User: The target is a LUD domain-containing protein from Eubacteriales.

Target sequence: MNDQETELYKRFKAKLEAVSGECYRVDTAIEAGELVCKVMIEKGINNVALLTSPIASKGNFVNQIQEKGIEVYTDHFREVTPEAHAGITQVSYAIAELGSLVQADQDASVDQRLCSTLVPIHIALVSTSKLIATLKDTMATLHNLPQIPGFVGFITGPSRTSDIERVLTIGVHGPKQLIVIFVDEKIEEVA

Starting binder sequence: QSSLERLLIFMQKVYQQLKEQIEEKKEMGVPEQVIKQLEAILKMLKEEIEELKEEIKEAKENQ

Modelled complex:
Amino acid sequence: MNDQETELYKRFKAKLEAVSGECYRVDTAIEAGELVCKVMIEKGINNVALLTSPIASKGNFVNQIQEKGIEVYTDHFREVTPEAHAGITQVSYAIAELGSLVQADQDASVDQRLCSTLVPIHIALVSTSKLIATLKDTMATLHNLPQIPGFVGFITGPSRTSDIERVLTIGVHGPKQLIVIFVDEKIEEVA
Amino acid sequence: QSSLERLLIFMQKVYQQLKEQIEEKKEMGVPEQVIKQLEAILKMLKEEIEELKEEIKEAKENQ
């Protein structure tokens, strides 16, 4: 079990790094919060949009981030994300053969999109137990959920254009950095 | 039987959503390498959809 997860992680990491993403794996949600803070300090991040999630809640991310003197916003994302230095979200699945993340929501979440696309740095949290080997297995997994998702989106790497004319004409588009953190601790999302 | 047909409908919906995502990202000027990766996923999904259509056809013929 853990050996298979390590092989899938190595495959995912290699694929993501090939498109300039960053990839990490930690044991616990608390350790994920510590790593997020370390990454944000190293990158000079002074404020962050944090979408509430099982990992972020279990890892006490709000308190950990506030203790480092970083402003953290947990609502009003439409007003916050145009000025935020980073956004933290939890995604539904990861596909090892692709190095891609899958966001599967029952309803398309505006806040999820704001925190993952309108920020220069996207920090994506993923339960290691949601790392799946193939696209085919992922589709079967989603279809077998108690409630089939209404929206399925793919995230395959940093997405910000380097074309300065497009940035000036259209505005900020997609994150220039994507950081994926796998968390081994299994966290129940529903009581 | 109807389970395979529901999976087909789901995969076709995902295919259409990904196609729309790719068009949005092209308009945003997302790097070509990312676009090519998304287009490869779209192609894989199309191939899986066609395979599923054949499975459904064969299942109906064999009952």

Advisor: All structures and effects on binding here are a model's computed estimates, not measurements.

User: Would Q37R hurt how this binder sticks to the target?

Advisor: No, it is predicted to help. Gln37, in the binder's second helix, only grazes the target's Val19, Leu98 and Thr156. Arginine lies against Lys15, Val19 and Thr156 and hydrogen-bonds to the Lys15 backbone. Its longer reach probably outweighs the backbone hydrogen bonds lost at binder Lys13 and Gln33. This variant becomes the incumbent, the design to beat and build on.

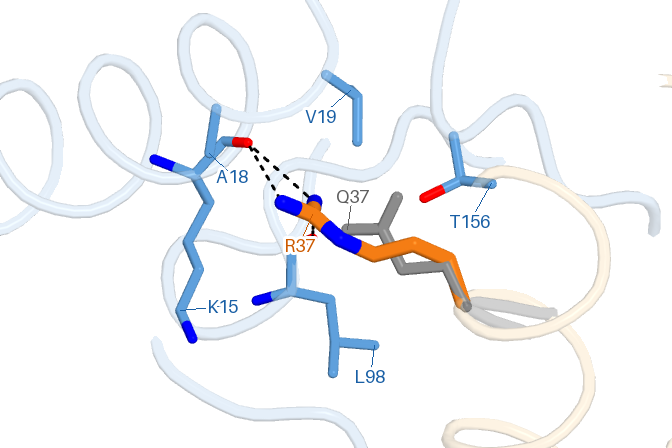
Q37R, with the old side chain gray, the new one orange, and target residues including Lys15, Val19 and Thr156 blue. Each close-up shows one of several predicted models, with close polar atoms joined by dashes; the text counts only contacts that most of the models share.

User: Characterise the binding outcome of P31S.

Advisor: Improved binding is predicted. Pro31, in the loop between the binder's helices, rests on the target's Ser159, Arg160 and Thr161. Serine trades that packing for a backbone-to-backbone hydrogen bond with Ser159. Proline lacks an amide hydrogen and restricts the chain, so removing it plausibly lets the two loops pair. Ser31 joins Arg37 in the incumbent.

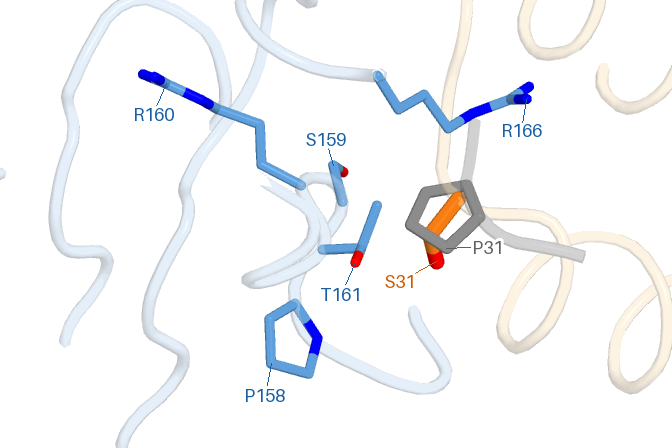
P31S beside target Ser159, Arg160 and Thr161.

User: Is the effect of S31T on affinity positive, negative, or null?

Advisor: Null, as modelled. Threonine retains the backbone bond to the target's Ser159 and adds packing against Ser159 and Arg160, without benefit. That suggests the backbone matters more here than the side chain. Ser31 stays.

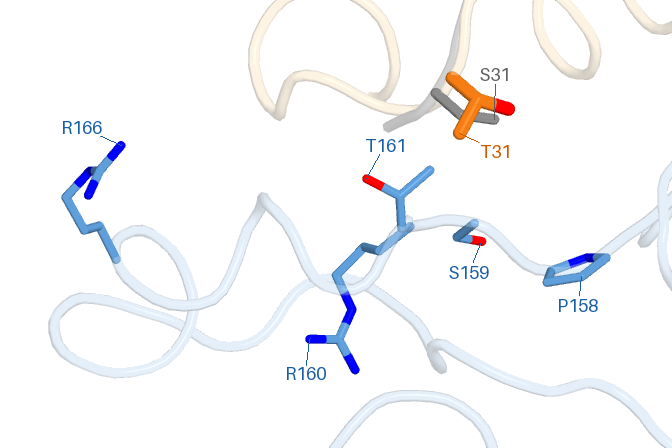
S31T with target Ser159 and Arg160.

User: Briefly: M28I and binding?

Advisor: No real effect is expected. Met28, at the end of the binder's first helix, leans on the target's His173, whereas the shorter, branched isoleucine just brushes Val167 and Val172. The histidine contact seems dispensable, and the incumbent stands.

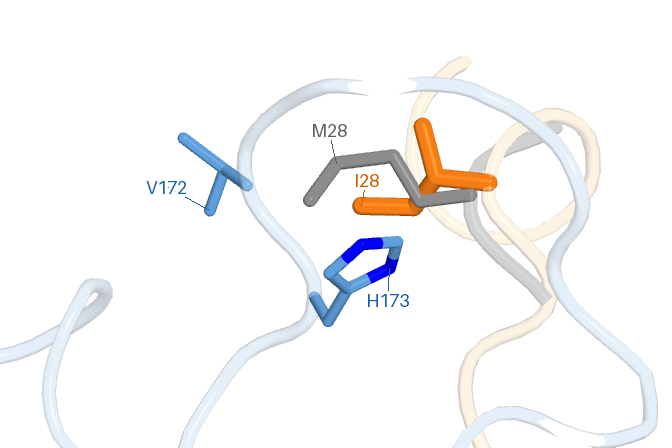
M28I near target Val172 and His173.

User: Is binding preserved, improved, or reduced following K25R?

Advisor: Preserved, by prediction. Lysine and arginine at this first-helix position both make only glancing contact with the target's Phe154. Exchanging one long, positive side chain for another creates no new interaction, and Lys25 remains.

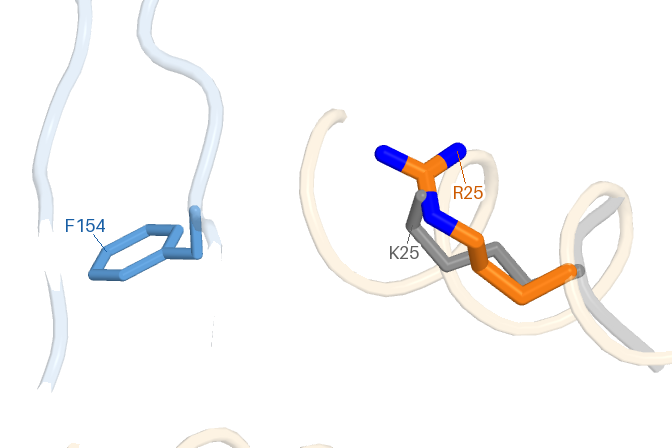
K25R near target Phe154.

User: Is I41L likely to make the binder stickier?

Advisor: No, it is predicted to be less sticky. Ile41, in the second helix, sits against the target's hydrophobic Leu98 and Phe154. Leucine touches both and adds Leu135, while binder Glu48 gains a hydrogen bond to the target's Lys136 backbone, so the contacts don't explain the decline. Isoleucine's branching may simply fit better, and it is retained.

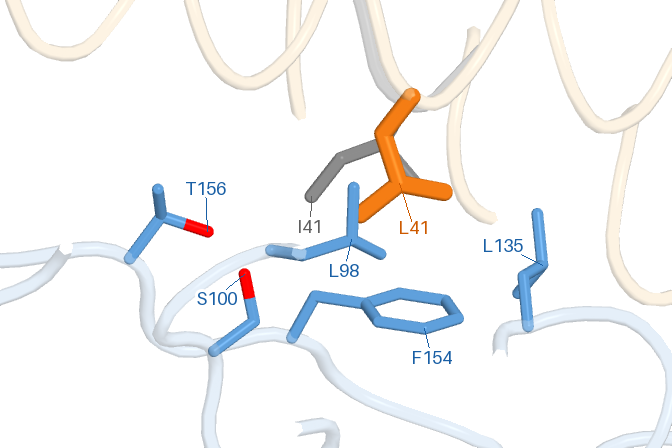
I41L among target Leu98, Leu135 and Phe154.

User: Would E32V hurt binding?

Advisor: No, the model suggests no real effect. Neither glutamate nor valine at the start of the second helix makes lasting contact with the target, so removing the charge breaks nothing at the interface. The incumbent keeps Glu32.

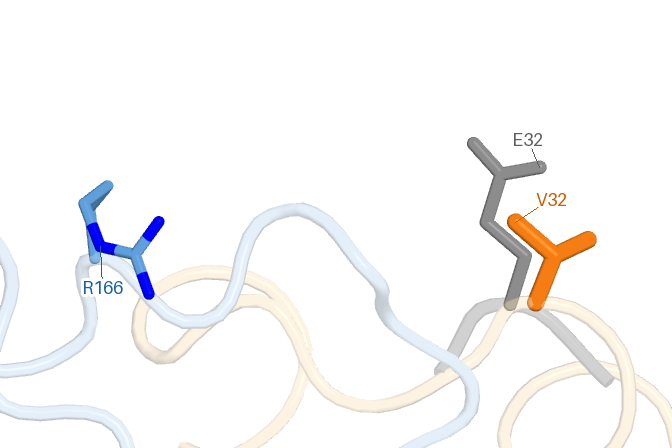
E32V, shown with target Arg166.

User: Characterise the outcome of E32R.

Advisor: Unchanged binding is expected. Arginine, like the glutamate it replaces, finds no stable partner on the target and is not adopted. With negative, hydrophobic and positive side chains faring alike, this position appears to lie outside the interface.

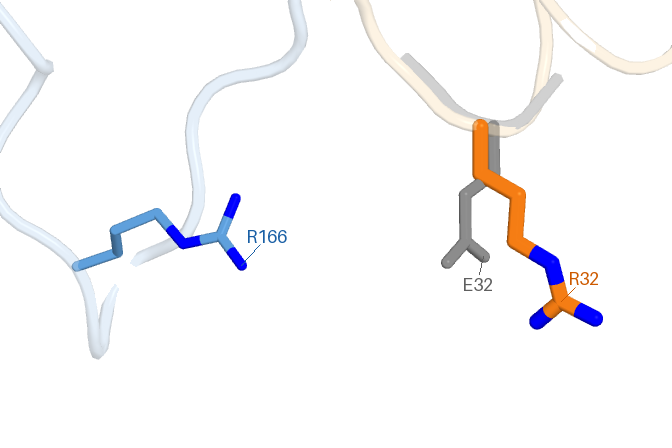
E32R, shown with target Arg166.

User: Is the effect of R37G positive, negative, or null?

Advisor: Negative, in the prediction. Glycine gives up arginine's hydrogen bond to the target's Lys15 backbone and its packing on Val19, leaving only faint contact with Thr156. Binder Val34 also loses hold of target Gly157. Glycine can loosen a helix, but glutamine's poorer showing here too points to the value of arginine's reach. Arg37 stays.

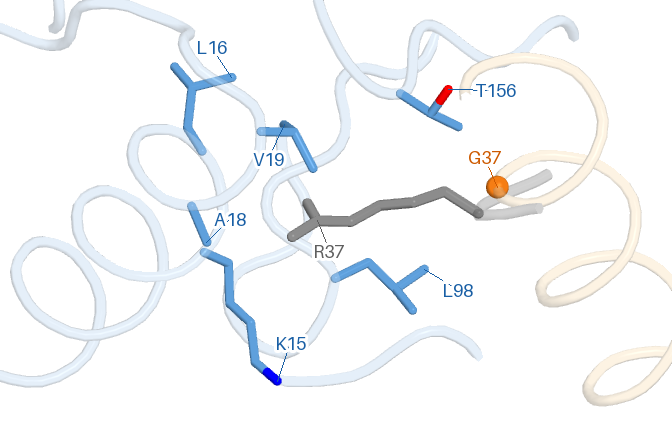
R37G with target Lys15, Val19 and Thr156.

User: Briefly: M11W and binding?

Advisor: Essentially no predicted effect. Met11, in the first helix, meets the target's Met139, and the bulkier tryptophan covers Lys136 as well. Binder Glu48 gains a salt bridge with Lys136 but leaves target Leu135, and binder Leu38 leaves target Thr156. These shifts may cancel, and the incumbent is unchanged.

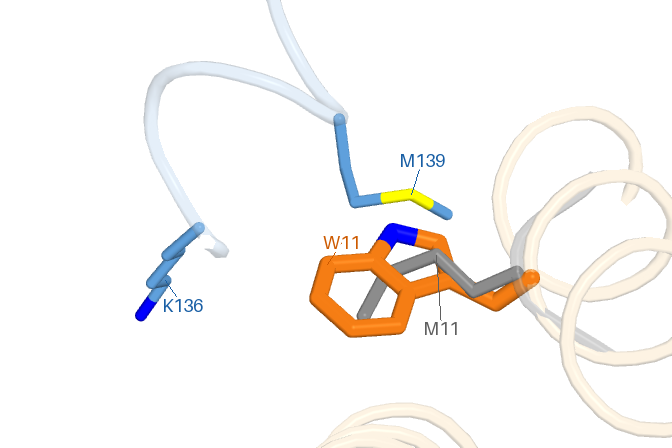
M11W against target Lys136 and Met139.

User: Is binding preserved, improved, or reduced following F10L?

Advisor: Preserved, according to the model. Phe10, in the first helix, nestles among the target's Met139, Leu142, His143, Ile148 and Val152, a largely hydrophobic patch. Leucine reaches only Leu142 and His143. New contacts elsewhere may compensate, including binder Leu7 on target Met139 and a salt bridge from binder Glu24 to target Arg113. Phe10 is kept.

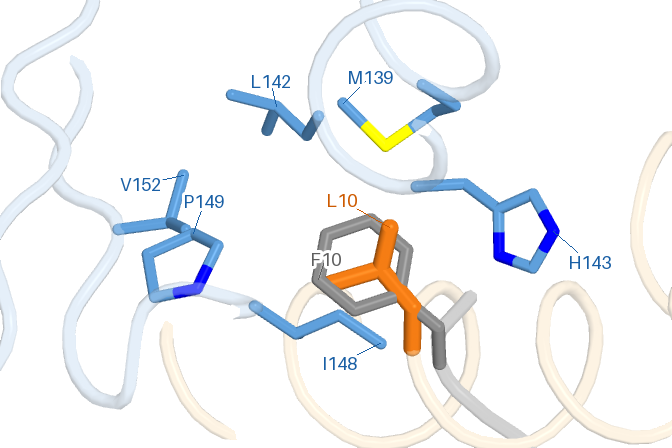
F10L in the target patch around Leu142, His143 and Val152.

User: Is E48D likely to make the binder stickier?

Advisor: No, predicted binding is about the same. Glu48, in the second helix, lies along the target's Leu135 and Lys136, which the shorter aspartate scarcely reaches. Binder Glu51 forms a salt bridge with Lys136, perhaps making up the difference. Glu48 remains.

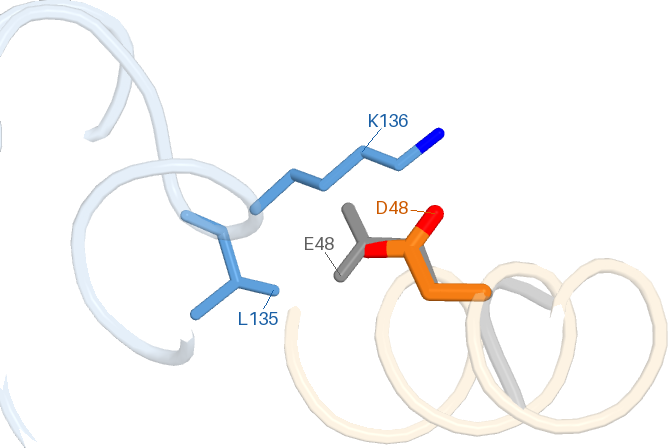
E48D beside target Leu135 and Lys136.

User: Would Q17D hurt binding?

Advisor: Yes, it's predicted to hurt. Gln17, in the first helix, hydrogen-bonds to the backbone of the target's Gly150 and Val152 and rests on Phe151. Aspartate hardly reaches this strand, and its negative charge probably suits the backbone carbonyls poorly. A new bond from binder Lys13 to target Gly150 does not rescue it, so Gln17 stays.

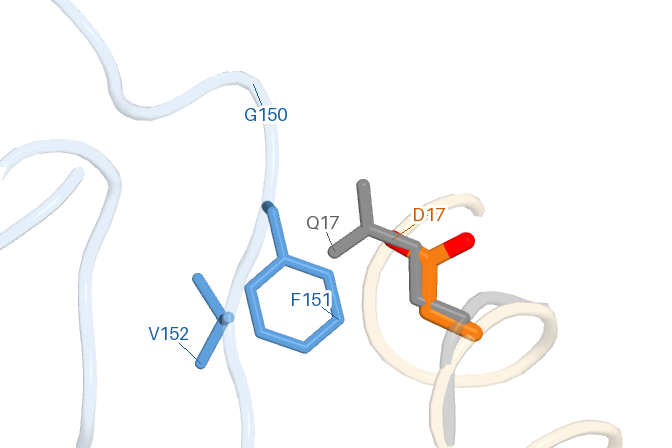
Q17D along target Gly150, Phe151 and Val152.

User: Characterise the outcome of V30M.

Advisor: Improved binding, as computed. Val30, in the binder's loop, touches the target's Ser159, while the longer methionine extends to Gly174. Binder Met28 settles on target Thr117, and binder Glu24 pairs with target Arg113. The backbone of binder Ser31 still bonds to Ser159, though no longer to its backbone. The gain may come from this wider resettling as well as from methionine itself. Met30 enters the incumbent.

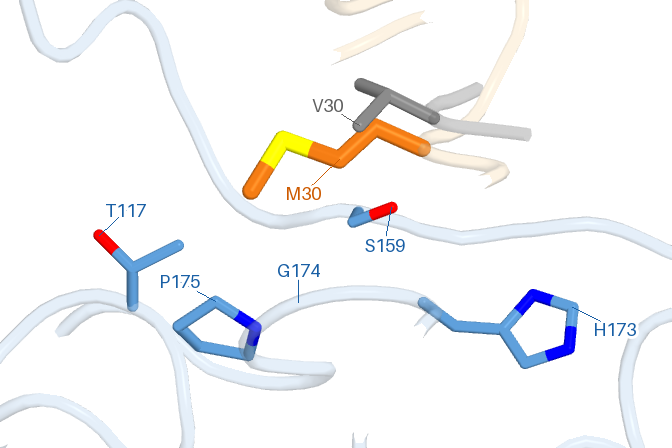
V30M with target Thr117, Ser159 and Gly174.

User: Is the effect of F10M positive, negative, or null?

Advisor: Strongly negative, the model predicts. Methionine still touches the target's Met139, Leu142, His143 and Ile148 but loses Pro149 and Val152. Farther away, binder Met28 and Met30 leave target Thr117 and Gly174. Leucine was tolerated in an earlier incumbent with less contact, so lost local packing alone doesn't explain the large drop. Flexible methionine may anchor the helix less firmly. Phe10 stays.

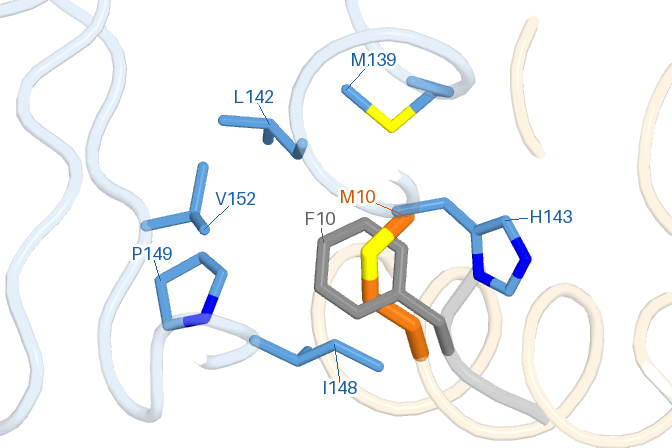
F10M among target Met139, Leu142, Ile148 and Val152.

User: Briefly: Q17M and binding?

Advisor: Little or no effect is expected. Methionine replaces glutamine's hydrogen bonds with packing along the target's Gly150, Phe151 and Val152. Set beside aspartate, this suggests that an uncharged side chain long enough to reach the strand matters more than the bonds themselves. The incumbent retains Gln17.

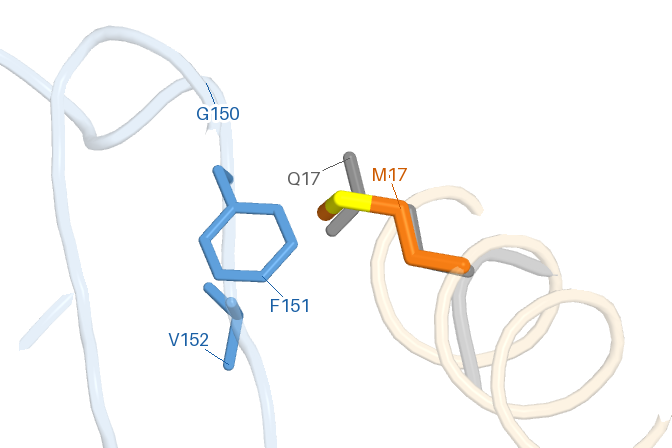
Q17M against target Gly150, Phe151 and Val152.

User: Is binding preserved, improved, or reduced following Q33D?

Advisor: Predicted to be preserved. Gln33, early in the second helix, touches the target's Val19, whereas aspartate skims Arg160 without forming a salt bridge. Binder Arg37 moves its hydrogen bonding from the backbone of target Lys15 and Leu98 to that of Pro158, which may soften the loss. Binder Gln21 also loses its bond to target Phe154. The substitution is not kept.

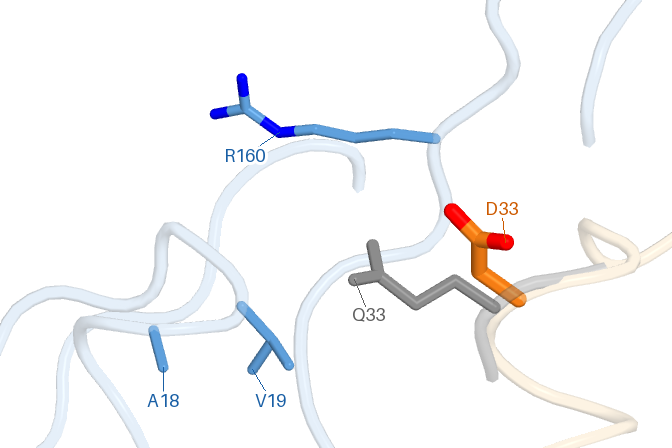
Q33D with target Val19 and Arg160.

User: Which design comes out best?

Advisor: The one carrying V30M+P31S+Q37R. It is predicted to bind far better than the starting design, with a confidently modelled interface.

Final sequence: QSSLERLLIFMQKVYQQLKEQIEEKKEMGMSEQVIKRLEAILKMLKEEIEELKEEIKEAKENQ

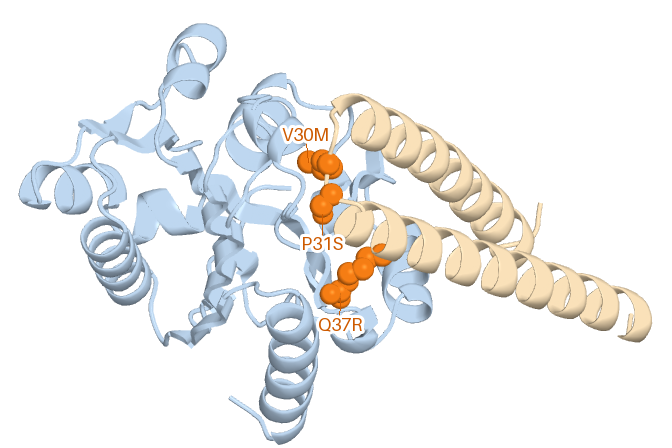
The whole final complex, with the target pale blue, the binder pale orange, and side chains that differ from the start as orange spheres.

User: What does this target want from a binder?

Advisor: The predictions favor a hydrophobic face across both helices. Binder Phe10, Met11, Val14 and Leu18 cover the target's surface around Met139, Val152 and Phe154, while binder Leu38, Ile41, Met44 and Leu45 extend that cover toward target Leu98 and Leu135. Shape appears to count: isoleucine is preferred at binder position 41, and phenylalanine or leucine at 10.

Around that core, they favor long side chains that reach the target's backbone: arginine at binder position 37, glutamine or methionine at 17, and methionine at 30. Serine or threonine at 31 suits the target's Ser159 loop better than proline. Binder positions 11, 25, 28, 32, 33 and 48 tolerate the substitutions tried.

The predictions argue against glycine at 37, aspartate at 17, leucine at 41 and, above all, methionine at 10.